Interviewer: The target is an Eae-like protein from Enterobacteriaceae: MNIHGKYIKYENYVALEEKCAALSDDNDKAMEAMKQANEAVKLAHSKYSKLAAENAALKSALNDILQPDAAVLEKNHRVRALDAMETPATDAFLAEVRASARNEGINYAASRLAAAFNHGFLDKPVSEVLDVTRMILSAKEDLSNDPLPAADGLSGEYAEKSIEEWAAQLRKGVAQ

The starting minibinder is: MSKKKKKKNLKKLKASLTAALIMALIQFGDEESLKKIDKLAKQLDKIDDDDDDEEKAKEIFKEIEKIFKKNKKN

Predicted complex (target, then binder):
């Protein structure tokens, strides 16, 4: 029975595959737990500190504006009201929530690529797959700096043009 | 064990290692980890159906484990 070496190699492959899958699974669980904890901390901190402060400032500004016989006659009262109506803490909080949700969605999309490879898509070089993964992950930086790309390769207009160009090339290249 | 089964198992192993590198890329953004991931991806690309590639696959797996353990200890 010269097969014991082959059984050991086969078991090593299976053991490595199981360890890699478990490692990927653990990473998914850690990312989900981090997401939940981050959301809870942000909500607790933001609810108490920033909205309470803005609410107090808005109430104070409205009380000043609505006083019938006090500084209502001041010509700059409208400017004071507009300044107090600015909500930089709320705007910053919403930007952080939007950025966090966007980044988590991008991370999830990239993790689905990993799941797709676990289902047997092995016909591409690993380096090319990681380049695609980096392109997906770079969207976090791109969207943070430019939240709505207007006319890059990600816009619907650019995609529509590319599809039409592919269709035209296929008609000519296939020679019908 | 037949050649077809060895080749199928190696293909599954490469897929799992590729998935682990993708997850490492998502989770670890420091320059040292990124360079190591790129190096391991190139090494994984060189793995063929050659019998010697099993040892290279084991080394790649161990290096991937070190990336996760170094940043995930606890």
């Amino acid at each position: 029975m010269n097969i014991h070496g082959k059984y050991i190699k086969y078991e090593n492959y299976v053991a490595l595959e199981e360890k890699c899958a478990a490692l990927s699974d653990d990473n998914d669980k850690a990312m989900e737990a981090m997401k939940q904890a981050n959301e809870a901390v942000k909500l607790a901190h933001s609810k108490y500190s920033k909205l309470a402060a803005e609410n107090a400032a808005l109430k104070s500004a409205l009380n000043d504006i609505l006083q019938p016989d006090a500084a209502v006659l001041e010509k700059n009262h409208r400017v004071r009201a507009l300044d107090a109506m600015e909500t930089p803490a709320t705007d910053a909080f919403l930007a952080e929530v939007r950025a966090s949700a966007r980044n988590e969605g991008i991370n999830y999309a990239a993790s689905r690529l990993a799941a797709a490879f676990n289902h047997g898509f092995l016909d591409k070089p690993v380096s090319e797959v990681l380049d695609v993964t980096r392109m997906i992950l770079s969207a976090k930086e791109d969207l943070s700096n430019d939240p709505l790309p207007a006319a890059d390769g990600l816009s619907g207009e650019y995609a529509e043009k590319s599809i039409e160009e592919w269709a035209a090339q296929l008609r000519k290249g296939v020679a019908q | 064990m037949s050649k077809k089964k060895k080749k199928k198992n190696l293909k599954k192993l490469k897929a799992s290692l590729t998935a682990a590198l993708i997850m490492a890329l998502i989770q670890f953004g420091d320059e040292e980890s990124l360079k190591k991931i790129d190096k391991l991806a190139k090494q994984l690309d060189k793995i063929d159906d050659d019998d010697d590639d099993e040892e290279k696959a084991k080394e790649i797996f161990k290096e991937i484990e070190k990336i996760f353990k170094k940043n995930k200890k606890n």

Designer: Every structure and effect on binding here is a model's best guess, computed rather than measured.

Interviewer: What do the binder swaps A15Q and E55D do?

Designer: They are predicted to be harmless, with no gain. Q15 only brushes target F117, N118, G120 and L122, and position 55 makes no lasting contact either way. The start remains the working design.

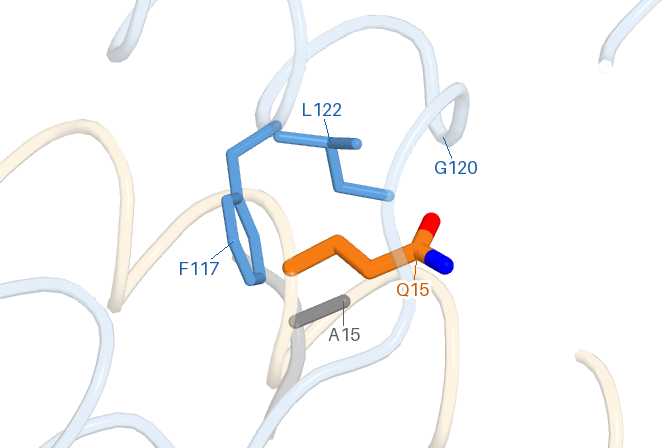
A15Q near target F117, G120 and L122, with the old side chain gray, the new orange and target residues blue. Only one of the repeated predictions is pictured each time, with dashes for its possible hydrogen bonds; the discussion ignores those that don't recur across predictions.

Interviewer: And K72I?

Designer: Predicted affinity holds level, so K72 stays. Neither lysine nor isoleucine engages the target from this spot in helix 3.

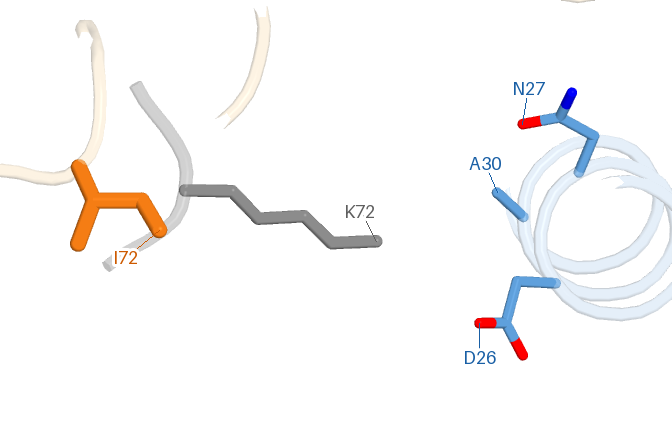
K72I, with target D26, N27 and A30.

Interviewer: What about K12A, D45L and E54Q together?

Designer: Predicted affinity falls sharply, and all are dropped. In helix 2, D45 hydrogen-bonds to target S127 and the backbone of V126 and S127, which a leucine side chain cannot do. That may be the cause, but K12 also grazes target E17, E54 meets target K9 and Y13, and the model cannot place the variant reliably.

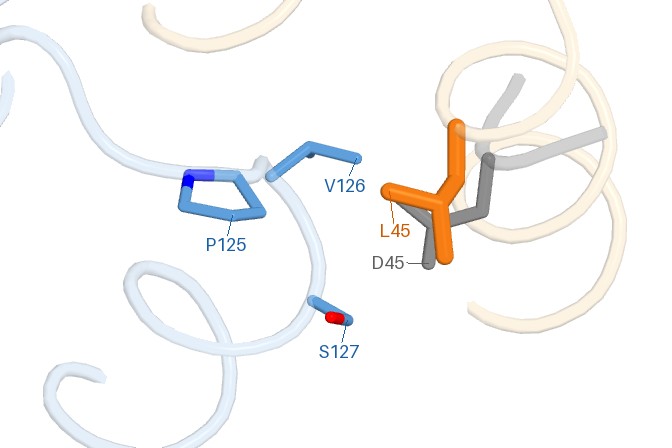
D45L, with target P125, V126 and S127.

Interviewer: How do S16L and A20R fare in helix 1?

Designer: They are predicted to be helpful and enter the working design. Where serine meets only target C20, leucine also reaches L23, S24 and N118, and its backbone hydrogen-bonds to target N27. R20 newly leans on target L23. Fuller coverage of this partly greasy patch probably helps, though neither swap is isolated.

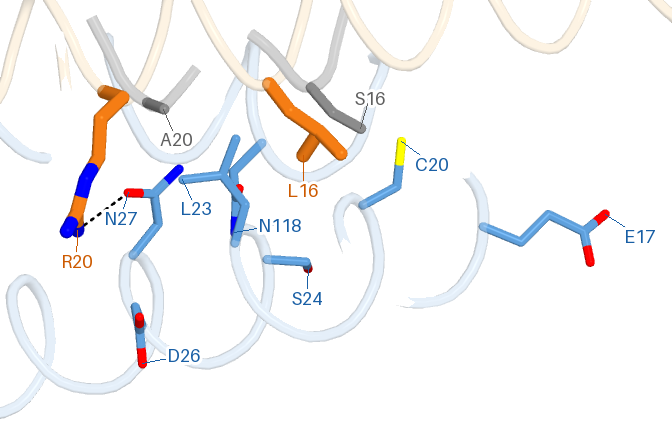
S16L and A20R, with target C20, L23, S24, N27 and N118.

Interviewer: What happens with A15Q and L21M?

Designer: Predicted affinity rises, and both are kept. Q15 now hydrogen-bonds to the backbone of target L122, while flexible M21 settles against target L130, which leucine only skims. Since A15Q brings no gain in the first step, methionine may matter more, but the surrounding binder has changed too.

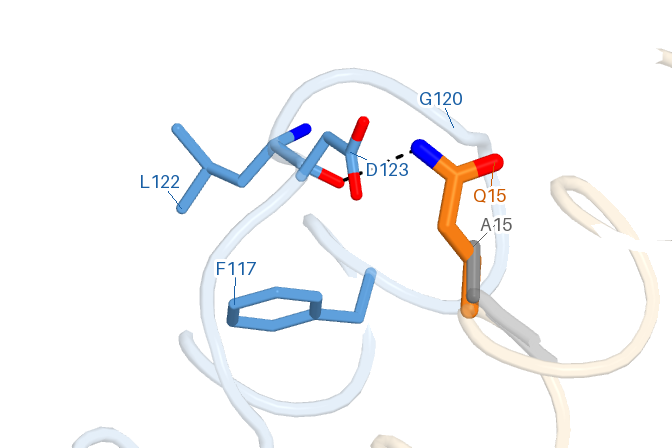
A15Q, with target F117, G120, L122 and D123.

Interviewer: Next, L44F and E65R?

Designer: Binding is no more likely, by the model, and neither is kept. The larger ring at 44 has less contact with target V126 than leucine does, and position 65 stays unengaged despite its reversed charge.

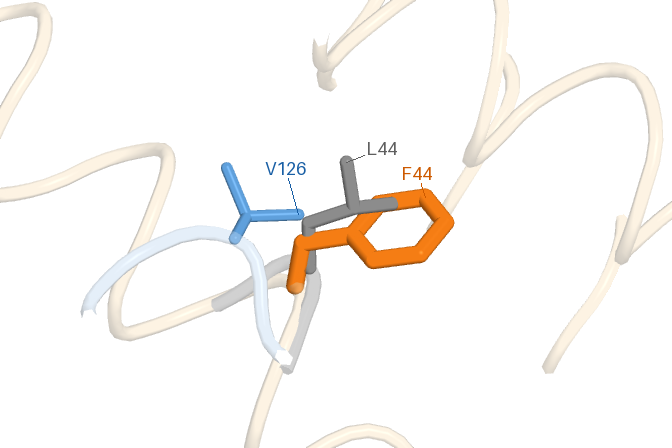
L44F, with target V126.

Interviewer: And Q15G with L44V?

Designer: The pair is predicted to be harmless, though it isn't adopted. Valine still rests on target V126. Glycine gives up the hydrogen bond to target L122, suggesting that bond is dispensable.

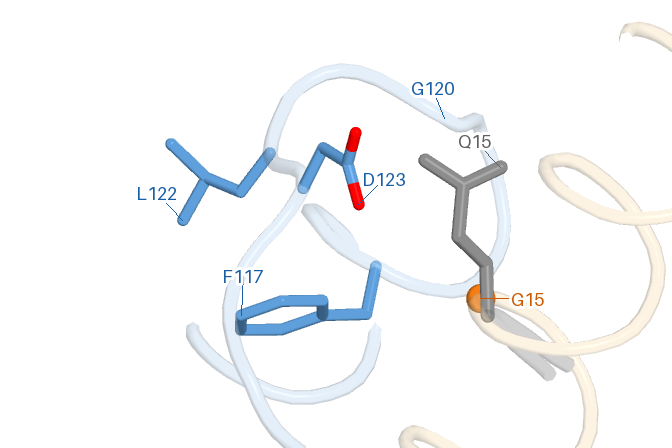
Q15G, with target F117, G120, L122 and D123.

Interviewer: What does N9I do alone?

Designer: It makes binding more likely, by the model, and joins the working design. Asparagine hardly reaches target Y13, L16 and E17 from helix 1, whereas isoleucine nestles against them. A hydrophobic side chain presumably suits the tyrosine ring and leucine better than an amide does.

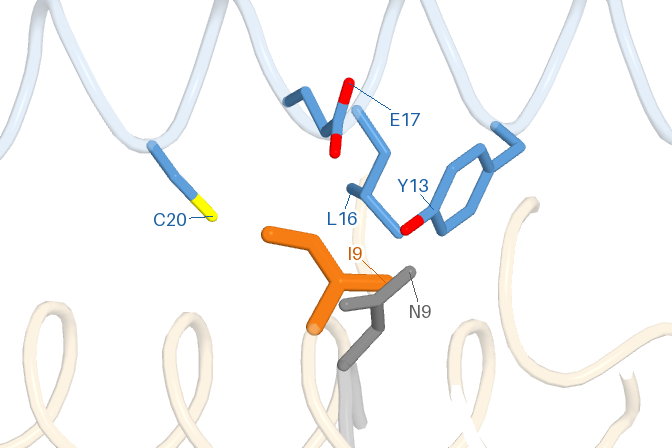
N9I, with target Y13, L16, E17 and C20.

Interviewer: How about Q15R, A19L and R20L?

Designer: This step is predicted to be very harmful and is discarded. R15 loses the bond to target L122, L19 loses alanine's contact with target F117, and L20 spreads over target C20, L23 and S24. The binder shifts, perhaps because leucine is too bulky for the spot beside target A114, though any of these swaps could contribute.

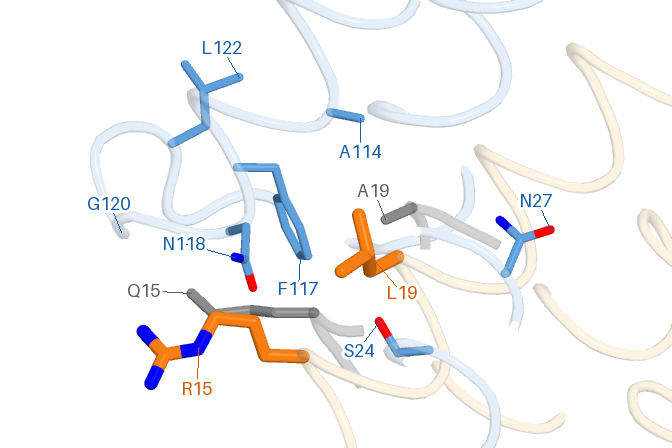
A19L and Q15R, with target A114, F117, N118 and L122.

Interviewer: What of L16A and K58L?

Designer: Predicted affinity hardly moves, so the working design stands. Alanine lets go of target C20, S24 and N118 but keeps L23 and the backbone bond to N27, so bulk here seems optional. In helix 3, L58 meets target L16 and K19 just as lysine does.

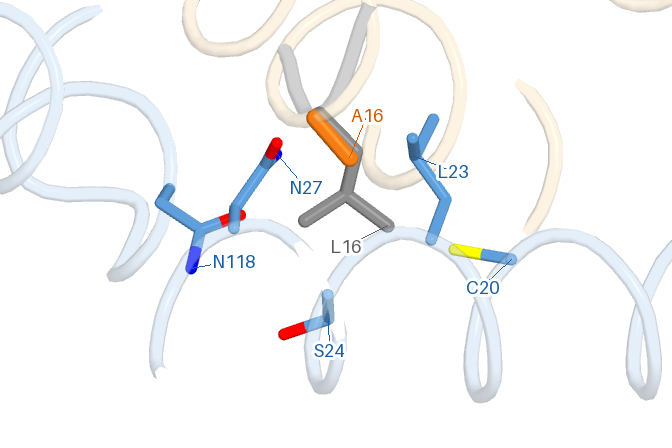
L16A, with target C20, L23, S24, N27 and N118.

Interviewer: And K58L alongside K5R and L13M?

Designer: Together they are predicted to be helpful, and all carry forward. R5 forms a salt bridge with target E17, which lysine only grazes. M13 keeps target L16 and C20 and adds K19, while L58 trades target K19 for N12 and A15, retaining L16. Charge pairing and broader nonpolar contact could both contribute, but the credit cannot be divided.

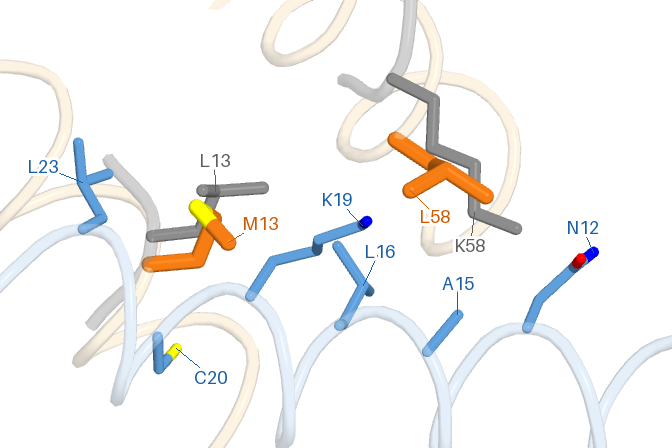
L13M and K58L, with target N12, A15, L16, K19 and C20.

Interviewer: What comes of L16I and E54P?

Designer: Predicted affinity is about the same, and neither is retained. Isoleucine preserves leucine's contacts except target N118. Proline loses the salt bridge to target K9 yet still lies against K9, N12 and Y13, so that charge looks unnecessary.

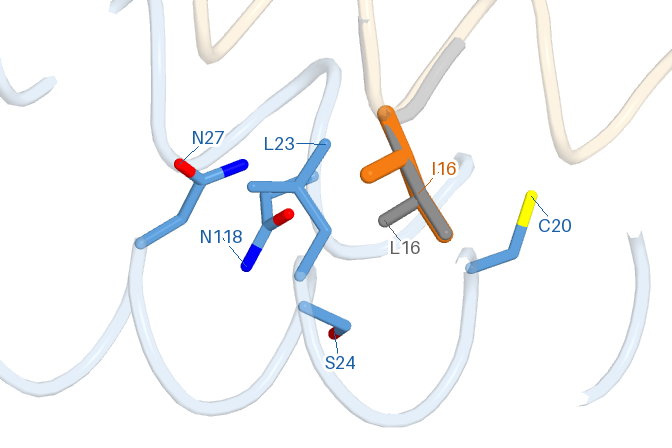
L16I, with target C20, L23, S24, N27 and N118.

Interviewer: How about M1V and I26W?

Designer: Binding becomes less likely, by the model, so both are dropped. Valine keeps target Y13 but loses Y10. Tryptophan meets the same target residues as isoleucine, while nearby binder M23 loses target S111 and A114. The big ring may crowd its neighbour, or the shorter residue at 1 may be responsible.

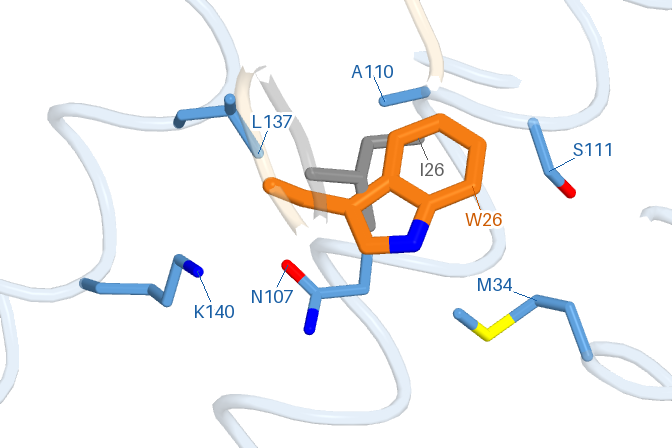
I26W, with target M34, N107, A110, S111 and L137.

Interviewer: And L16S with I22N?

Designer: Predicted affinity falls steeply, and the pair is rejected. I22 sits among hydrophobic target L113, A114, F117 and V129. Asparagine keeps only A114, while adding a hydrogen bond to target T133. Serine at 16 sheds the same contacts as the tolerated alanine, which points to the polar residue at 22 as the likelier cause.

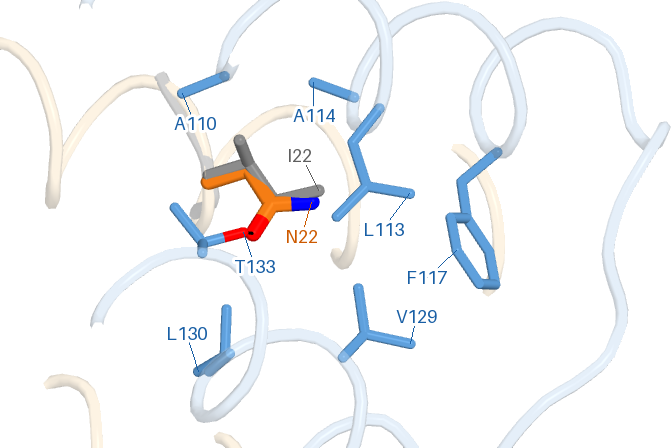
I22N, with target L113, A114, F117, V129 and T133.

Interviewer: What do L44Y and D52N do?

Designer: They are predicted to be harmless, without earning a place. Tyrosine holds leucine's contact with target V126. In the binder's loop, N52 loses aspartate's hydrogen bonds to target K9 and Y13. Those may matter little, or a new salt bridge from binder K14 to target D123 may compensate.

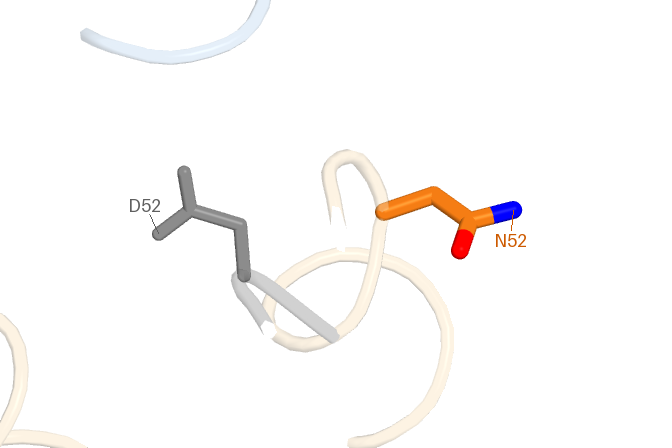
D52N, with the old binder laid onto the new pose and no target residue close enough to draw.

Interviewer: What about M13I, L16H and R20N?

Designer: The binder is far less likely to bind, by the model, so none is kept. I13 loses target K19 and C20 and gains E17. H16 hydrogen-bonds to target S24 and N118, and N20 to target S24 and N27. Meanwhile, binder R5 loses its salt bridge and I9 loses target L16. The new polar bonds apparently fail to offset these losses, though no single swap can be blamed.

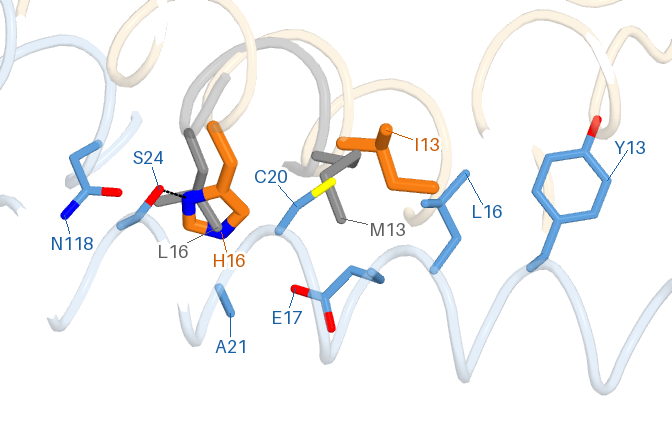
L16H and M13I, with target L16, E17, C20, S24 and N118.

Interviewer: And E54P with F61Y?

Designer: Predicted affinity stays level, leaving the working design unchanged. Proline leaves target K9, keeps N12 and Y13, and picks up L16. Tyrosine meets target K19 and L23 as phenylalanine does, with no evident benefit from its hydroxyl.

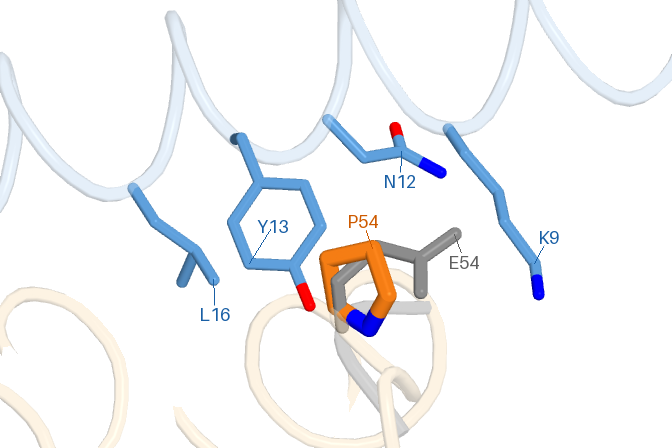
E54P, with target K9, N12, Y13 and L16.

Interviewer: How do L16K and R20A fare?

Designer: This step is predicted to be neutral and isn't carried forward. Lysine loses target C20 but hydrogen-bonds to target S24 and the backbone of N118. Alanine still touches target L23, so arginine's length seems unnecessary here.

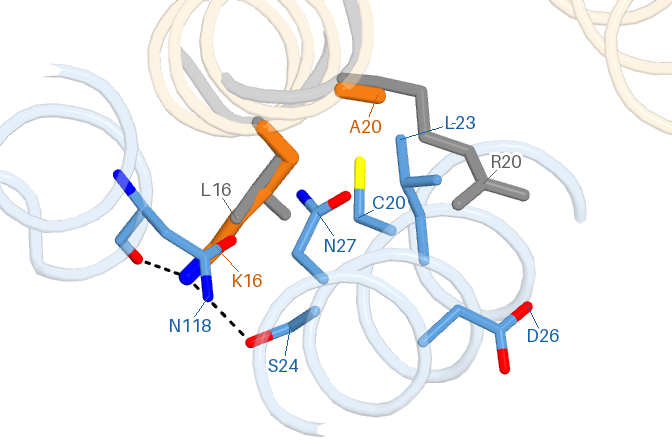
L16K and R20A, with target C20, L23, S24, N27 and N118.

Interviewer: Which design comes out best overall?

Designer: The one carrying K5R, N9I, L13M, A15Q, S16L, A20R, L21M and K58L. Its predicted affinity is far above the start's, and its interface is modelled with confidence. Its sequence is: MSKKRKKKILKKMKQLLTARMIMALIQFGDEESLKKIDKLAKQLDKIDDDDDDEEKALEIFKEIEKIFKKNKKN

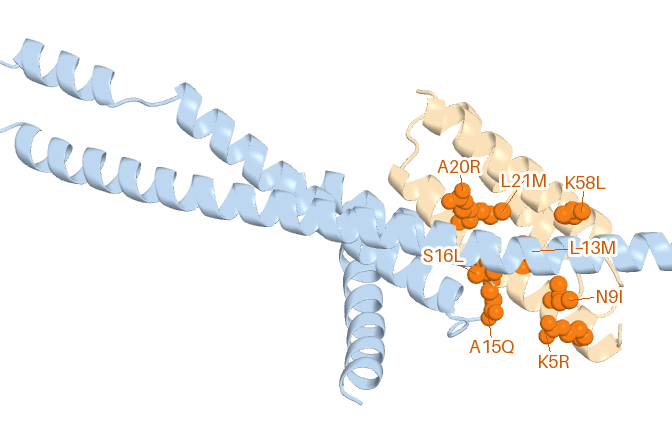
The final complex, with the target pale blue, the binder pale orange and side chains that differ from the start as orange spheres.

Interviewer: So what does this target want from a binder?

Designer: The predictions favor a long, mostly hydrophobic face on helix 1. The clearest case is isoleucine at 9, against target Y13 and L16. Grouped swaps also support methionines at 13 and 21, arginine at 5 opposite target E17, and isoleucines at 22, beside target L113 and F117, and 26, beside target M34 and L137. Alanine looks safest at 19, as does aspartate at 45, where it bonds to the target backbone.

Binder positions 15, 16, 44 and 54 each tolerate several side chains. The likely things to avoid, all inferred from combined swaps, are bulk at 19 or 26, a polar residue at 22, a greasy one at 45, and new hydrogen bonds that come at the expense of hydrophobic contact.